# Designing a minibinder for a Stackebrandtia polyketide cyclase/dehydrase and lipid transport protein

Target sequence: MTQLDLILETYVHATSESVAGAVSEPGFARELWPLWSVVVSEDRGPLGVRWLLDDARYSGSTEVWVEAVASDACVLHTFVRVDRRGGSVSAWRRRRVRDRMVKTLWRFKDDVEGRVAHSGG

Starting binder: MTPEEVRRRFAAEIRRFLIDLGLPESATVVISFRAVDDGYDITFEATSRDGESVRARVRVVPR

Predicted starting complex, target first:
Amino acid sequence: MTQLDLILETYVHATSESVAGAVSEPGFARELWPLWSVVVSEDRGPLGVRWLLDDARYSGSTEVWVEAVASDACVLHTFVRVDRRGGSVSAWRRRRVRDRMVKTLWRFKDDVEGRVAHSGG
Amino acid sequence: MTPEEVRRRFAAEIRRFLIDLGLPESATVVISFRAVDDGYDITFEATSRDGESVRARVRVVPR
């Protein structure tokens, strides 16, 4: 049983290529999960990225999956499955991680959509 | 069914839910899983940037 098990669904008004490129940037995971040192376990190209987390305090995995829903729009699916070693993840901690990811994904959405607006010219 | 297959199945259902509801571009859906005696409790929260949210809980019994 995974202590922290979340899925976030974020609509991005940009092509799946733009979103897939942006999630592959090194800073993406660092901003989304600042408490964790995740490493890429699988780069799926246009489909997204999978990461592993295996340090002294935490173990698990994260993933993003880019799903095109129109020619200029997609849904970014974010998956988090993390256990705290030697303890548990409280409901309060779970909510704080959730809220940080939501805010970070909104900023990511704005950034990607802003890039599309500039490149369209 | 593996835990990853369960998660991917629910991701697909969430996608259909988002499309069917016509959620605004600023909304984000958060799905939380908790194992319970006979399956999973799934908490489902759609949150807009202005702070409005809708929450639901669904129990899924795996086959």
């Amino acid at each position: 049983m995974t202590q922290l098990d979340l899925i976030l669904e974020t609509y991005v008004h940009a092509t799946s290529e733009s979103v897939a490129g942006a999630v592959s940037e090194p800073g993406f995971a660092r901003e989304l999960w600042p408490l964790w040192s995740v490493v890429v376990s699988e780069d799926r190209g246009p489909l997204g990225v999978r990461w592993l987390l295996d340090d002294a305090r935490y173990s698990g995995s994260t993933e993003v999956w880019v799903e095109a829903v129109a020619s200029d729009a997609c849904v970014l699916h974010t998956f988090v499955r993390v256990d705290r070693r030697g303890g548990s993840v409280s409901a309060w901690r779970r909510r704080r991680v959730r809220d940080r990811m939501v805010k970070t994904l909104w900023r990511f959405k704005d950034d990607v959509e802003g890039r599309v607006a500039h490149s369209g010219g | 069914m593996t835990p990853e297959e369960v998660r991917r199945r629910f991701a697909a259902e969430i996608r259909r839910f988002l499309i069917d509801l016509g959620l605004p571009e600023s909304a984000t859906v958060v799905i939380s899983f908790r194992a319970v005696d006979d399956g999973y409790d799934i908490t489902f929260e759609a949150t807009s940037r202005d702070g409005e949210s809708v929450r639901a809980r669904v129990r899924v019994v795996p086959r």

All structures here were computed, and the effects on binding are estimates that have not been tested in the lab.

## The binder's first strand and neighboring helix

The first mutant, Arg8His + Ile31Tyr + Phe33Ile, was predicted to be damaging. In the starting binder, Ile31 and Phe33 lay on the first strand and formed backbone hydrogen bonds with the target's Ile7 and Asp5, pairing the proteins strand to strand. Arg8, on the binder's helix, formed a salt bridge with target Glu63. The mutant had no reliable bound structure, so no individual mutation could be blamed, and the starting binder remained the working design.

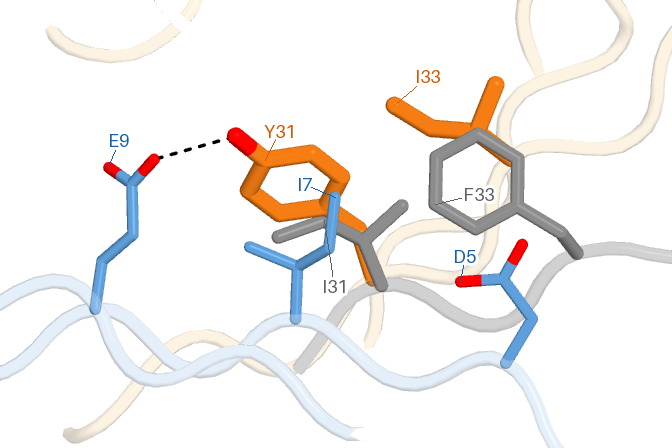
Ile31Tyr and Phe33Ile beside target Asp5, Ile7 and Glu9, with old side chains in gray, new ones in orange and target residues in blue. These views use one predicted model apiece and draw its polar contacts as dashes; the description keeps to bonds found in a majority of the models.

Arg7Val + Val29Ile + Phe33Val was predicted to be tolerated. On the binder's helix, Val7 gave up arginine's salt bridge to target Asp5 and rested against target Ile7. Ile29 kept the backbone bond to target Glu9, while Val33 lost its bond to Asp5 and touched target Met1 instead. Binder Arg15 also gained a salt bridge to Glu9. Gains and losses may have canceled out, and the mutations were not kept.

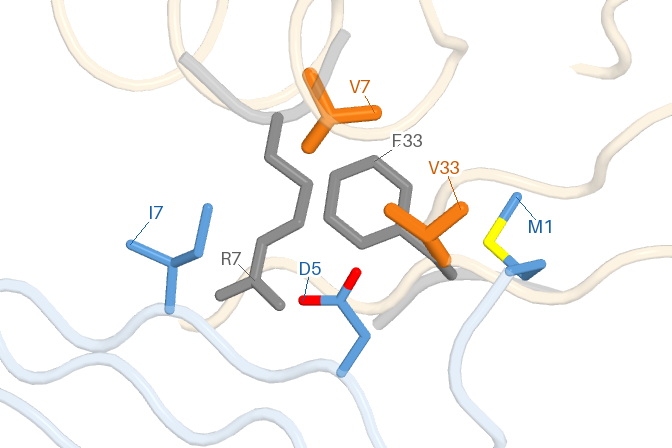
Arg7Val and Phe33Val near target Met1, Asp5 and Ile7, with the old binder laid onto the new pose.

For Pro3Lys + Arg8Ala + Phe33Asp + Arg49Thr, the prediction was damaging, with no convincing complex. Binder Pro3 had only grazed the target, but Arg49, in a binder loop, had lain against target Trp106 and paired with Asp110. Besides removing that arginine and Arg8, the mutant put a negative charge where Phe33 had covered target Asp5 and Ile7, plausibly a poor match for both.

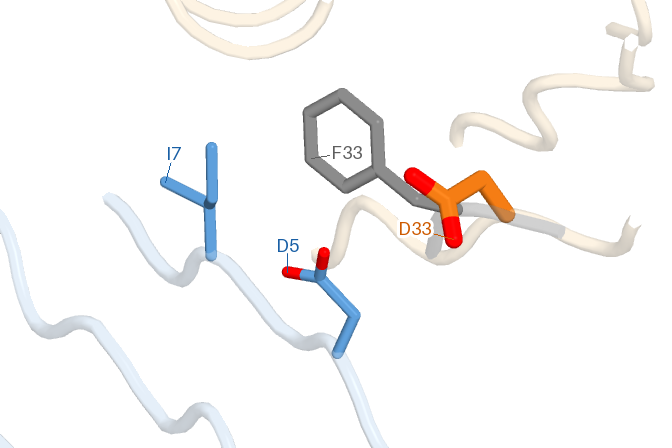
Phe33Asp next to target Asp5 and Ile7.

Val29Asn + Ile31Val + Phe33Asp was also predicted to be damaging and could not be placed confidently on the target. All three binder positions had paired with the target's strand. Asparagine and aspartate favor strands less than the residues they replaced, and valine offers less surface to target Ile7, so the pairing may have suffered in several ways.

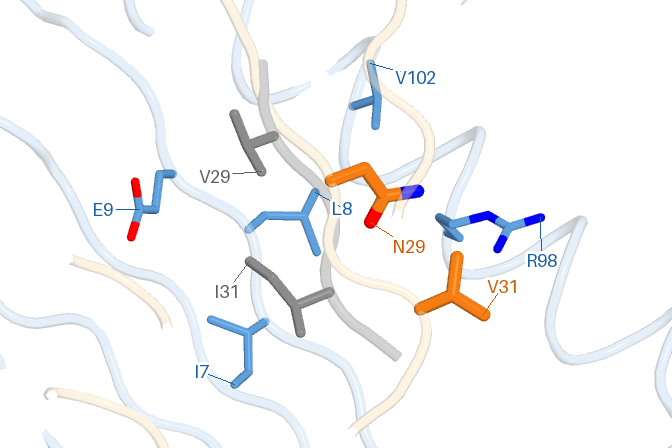
Val29Asn and Ile31Val with target Ile7, Leu8, Glu9, Arg98 and Val102.

Ile31Pro, on its own, was predicted to be damaging. Binder Ile31 had met target Ile7 through both its backbone and its side chain, whereas the proline mutant had no dependable pose. Proline lacks an amide hydrogen and bends strands, so it probably broke the pairing at its center.

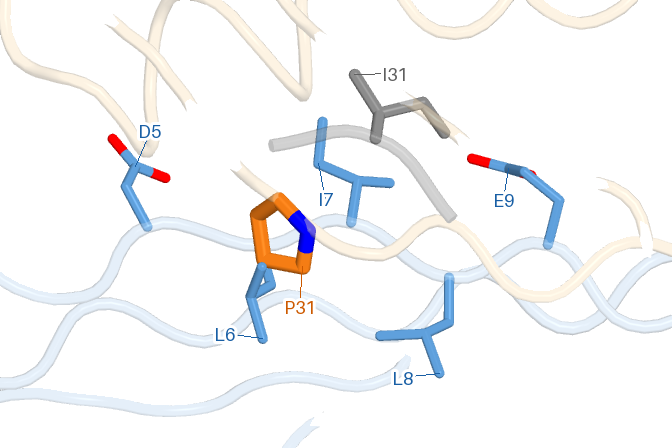
Ile31Pro beside target Asp5 through Glu9, with the mutant laid onto the earlier design's pose.

Glu4Tyr + Phe33Tyr + Arg34Asp + Ser48Phe came out as tolerated in the prediction. Binder Tyr33 preserved the backbone bond to target Asp5 and the packing on Ile7, and Asp34 added a salt bridge to target Arg94. Tyr4 removed a negative charge near target Glu63, and Phe48, like the serine before it, only brushed target Trp106. Binder Arg8 lost its bridge to Glu63. With no net gain, the working design stayed the same.

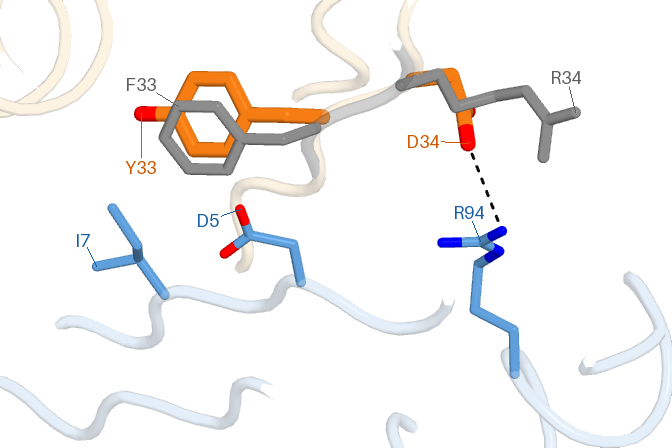
Phe33Tyr and Arg34Asp with target Asp5, Ile7 and Arg94.

The combination Ile14Met + Ser26Ala + Ile31His + Phe33Met was predicted to be damaging, leaving no trustworthy complex. Binder Ile14 had made no consistent target contact, while Ser26 had formed a hydrogen bond involving backbone with target Trp106. A polar histidine against the nonpolar target Ile7 was a reasonable suspect, although the other mutations could have contributed.

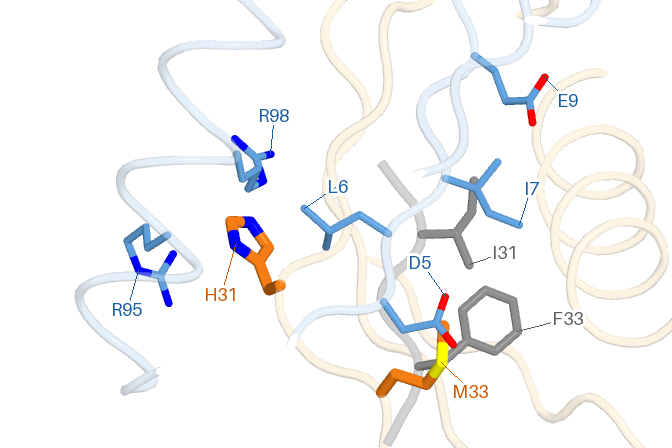
Ile31His and Phe33Met near target Asp5, Leu6, Ile7 and Glu9, with the mutant laid onto the earlier design's pose.

## The region around target Glu9 and Trp106

Arg15Leu + Val29Thr + Arg49Gln was predicted to be damaging. Binder Arg15 and Arg49 had formed salt bridges with target Glu67 and Asp110, which neutral replacements cannot make. Threonine also put a hydroxyl where Val29 had rested on target Glu9. No reliable pose emerged to distinguish these possible costs.

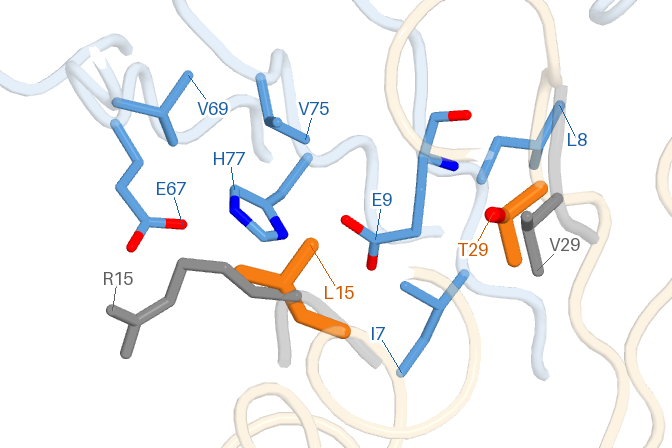
Arg15Leu and Val29Thr near target Ile7, Glu9, Glu67 and His77, with the mutant laid onto the earlier design's pose.

The prediction for Arg8Asn + Ala11Gly + Ile19Gln + Thr28Asp was damaging, again without a credible complex. Binder Thr28 had nestled against target Val102 and Trp106, hydrogen bonding to the latter, and aspartate may have been too polar for that spot. Glycine removed Ala11's contact with target Phe79 and could have loosened the binder's helix. Arg8's charge was lost as well, while Ile19 had made no lasting target contact.

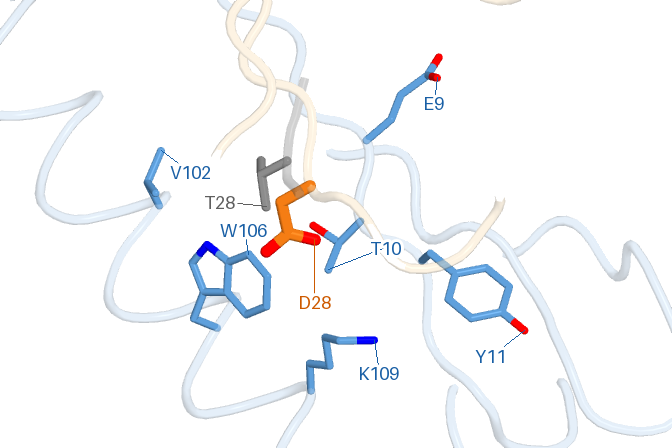
Thr28Asp among target Thr10, Val102, Trp106 and Lys109.

Ser26Asp + Thr28Ile + Val29Ile was predicted to be advantageous and became the working design. Binder Ile28 gave up threonine's hydrogen bond but packed against target Thr10, Leu105 and Trp106, between the target's strand and helix. Asp26 traded a bond with Trp106 for contact with the positively charged target Lys109, and Ile29 held the pairing with Glu9. Better nonpolar filling at position 28 was a plausible cause, though it was never tested alone. The gain came despite the loss of binder Arg8's salt bridge and Arg49's hydrogen bond to the Trp106 backbone.

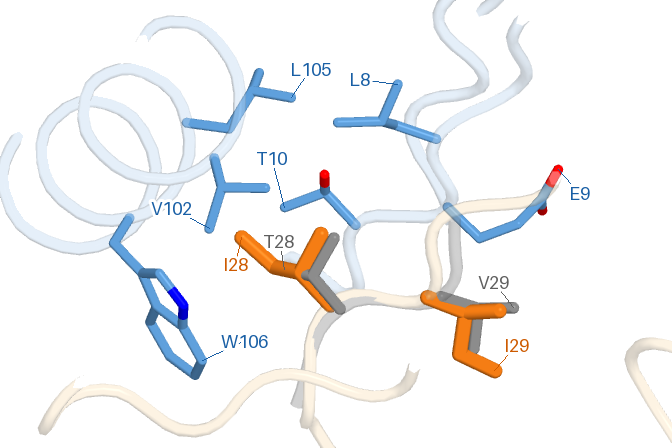
Thr28Ile and Val29Ile with target Glu9, Thr10, Leu105 and Trp106.

## The region around target Asp5, Leu6 and Ile7

On this new background, Arg7Ile + Ile31Met + Phe33Ile was predicted to be tolerated. The isoleucine at binder position 7 kept arginine's contact with target Ile7 and also reached target His77 and Phe79. Met31 retained both the backbone bond and the packing with target Ile7, suggesting that another nonpolar chain could serve there. Ile33 lost its bond to target Asp5, however, and the set was not adopted.

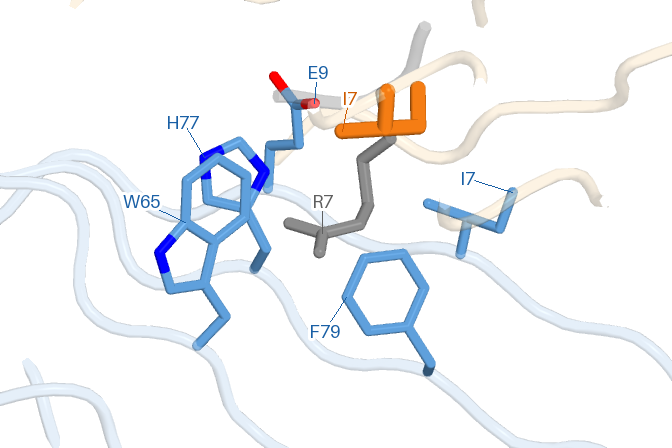
Arg7Ile near target Ile7, Trp65, His77 and Phe79, with the old binder laid onto the new pose.

Phe33Ile alone was predicted to be tolerated too, and was not adopted at this stage. The smaller binder side chain no longer reached target Met1 or Ile7, but it still lay against Asp5 and kept the backbone bond. The aromatic ring thus appeared dispensable, making this mutation a less likely culprit in the first mutant.

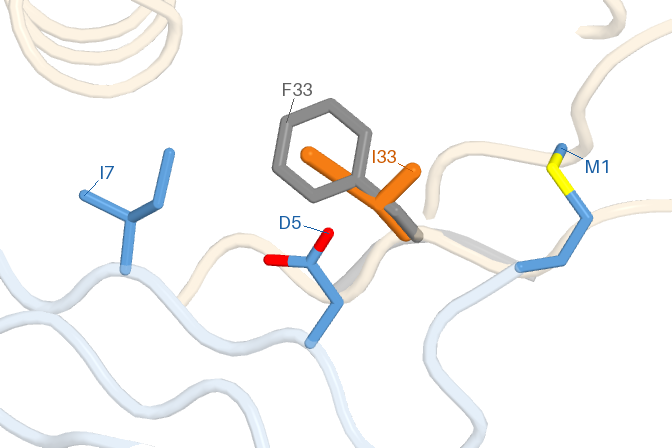
Phe33Ile with target Met1, Asp5 and Ile7.

Another single mutation, Ser32Asp, was predicted to be tolerated. Binder Ser32 had only skimmed target Asp5 and Leu6, whereas aspartate packed on Leu6 and formed a salt bridge with target Arg94. Exposed salt bridges often barely repay the cost of displacing water, which may explain why the working design was not overtaken.

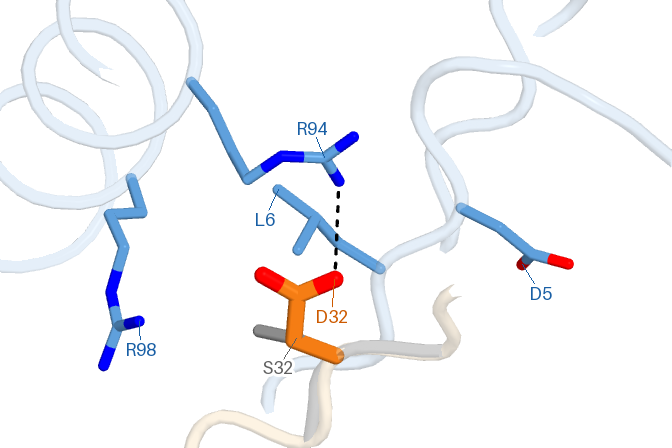
Ser32Asp with target Asp5, Leu6, Arg94 and Arg98.

## The binder's helix and second strand

Glu4Lys + Arg7His + Arg49Phe was predicted to be damaging. Binder Lys4 gained a salt bridge to target Glu63 but sat near the like-charged target Arg50. His7 kept the contact with target Ile7, added Trp65 and hydrogen bonded to His77. Phe49 stayed on target Trp106 but could not replace arginine's bridge to Asp110. That loss or the repulsion at Lys4 may have outweighed the new contacts.

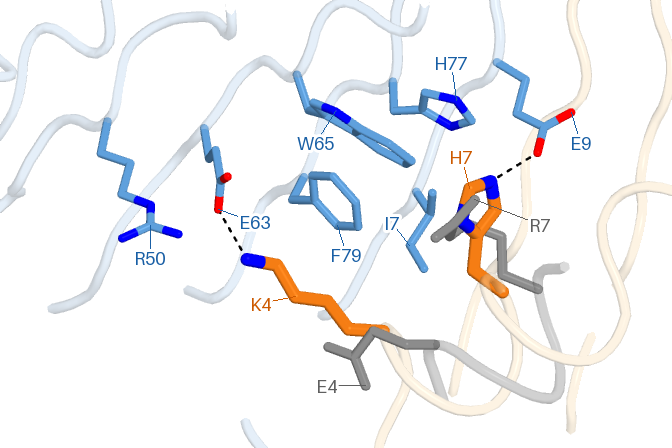
Arg7His and Glu4Lys near target Ile7, Arg50, Glu63, Trp65 and His77.

With Ala11Lys + Ser32Asp + Phe33Ile + Thr47Ile, the prediction was advantageous, and all four mutations entered the working design. Binder Lys11 reached from the helix to form a salt bridge with target Glu9, where alanine had made no consistent contact in the previous working design. On the second strand, Ile47 packed against target Val102, which threonine had only grazed. Asp32 and Ile33 repeated the contacts they had made separately. Since neither had helped alone, the gain probably came from Lys11, Ile47 or the combination.

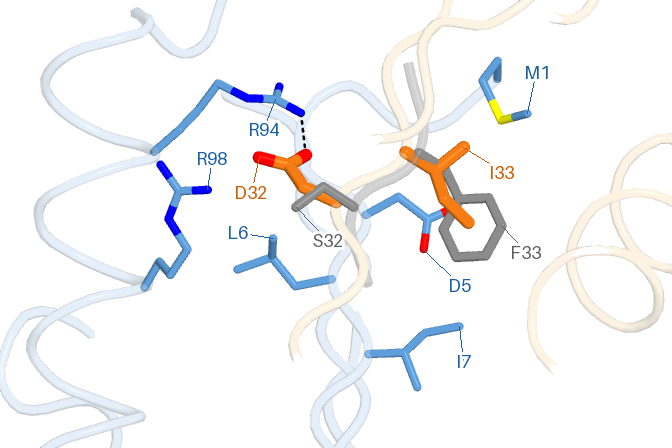
Phe33Ile and Ser32Asp with target Asp5, Leu6, Ile7 and Arg94.

Arg7Val, by itself, was predicted to be strongly advantageous and was carried forward. Neither arginine nor valine at this position on the binder's helix made a consistent target contact in this background, so the contacts did not explain the gain. The same mutation had been part of a merely tolerated mutant earlier, so its benefit may depend on the surrounding sequence.

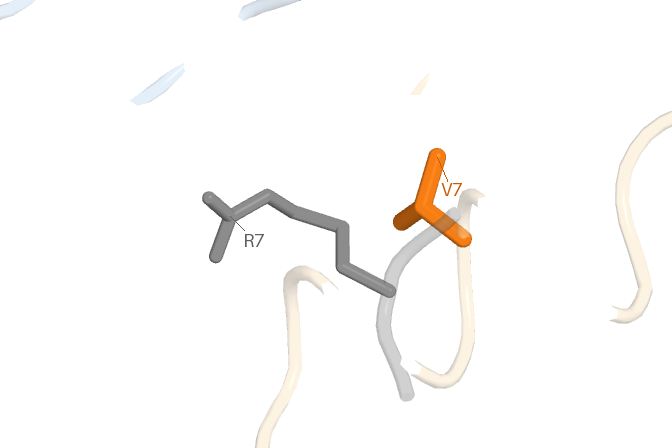
Arg7Val, with the old binder laid onto the new pose and no target residue close enough to draw.

## The whole interface

That last mutant was the best design overall. It had a confidently modeled interface and a large predicted advantage over the start, and carried Arg7Val + Ala11Lys + Ser26Asp + Thr28Ile + Val29Ile + Ser32Asp + Phe33Ile + Thr47Ile.

Final binder: MTPEEVVRRFKAEIRRFLIDLGLPEDAIIVIDIRAVDDGYDITFEAISRDGESVRARVRVVPR

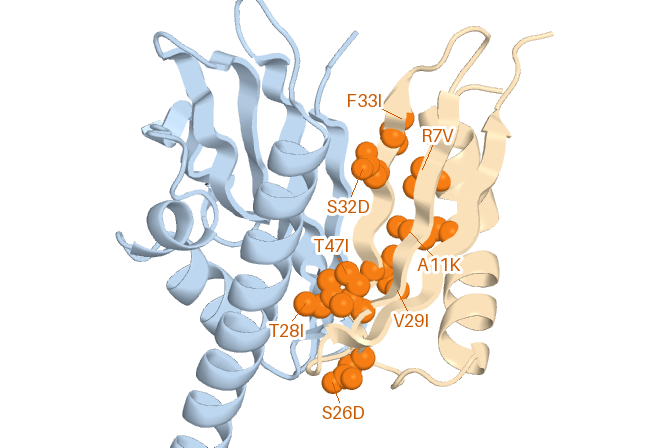
The final complex, with the target in pale blue, the binder in pale orange and side chains that differ from the start as orange spheres.

The predictions favored an unbroken binder strand, with positions 29, 31 and 33 pairing with target Glu9, Ile7 and Asp5. Valine or isoleucine suited position 29, isoleucine or methionine suited 31, and 33 accepted aromatic or branched nonpolar residues. Beside the strand, the favored design set Val30 on target Leu8 and isoleucines at 28 and 47 against the helix bearing Val102, Leu105 and Trp106.

Around that core, the predictions favored complementary charges: binder Lys11 with target Glu9, Asp26 with Lys109, Glu45 with Arg98, and Arg49 with Asp110. Asp32 paired with target Arg94 but brought no gain alone. At binder position 7, valine was strongly preferred to arginine in the final background.

The clearest thing to avoid was proline at binder position 31. Aspartate at 28 or 33, polar residues at 29, tyrosine or histidine at 31, and replacements for Arg8 or Arg49 appeared only in mutants predicted to be damaging, but always alongside other mutations, so those warnings are less certain.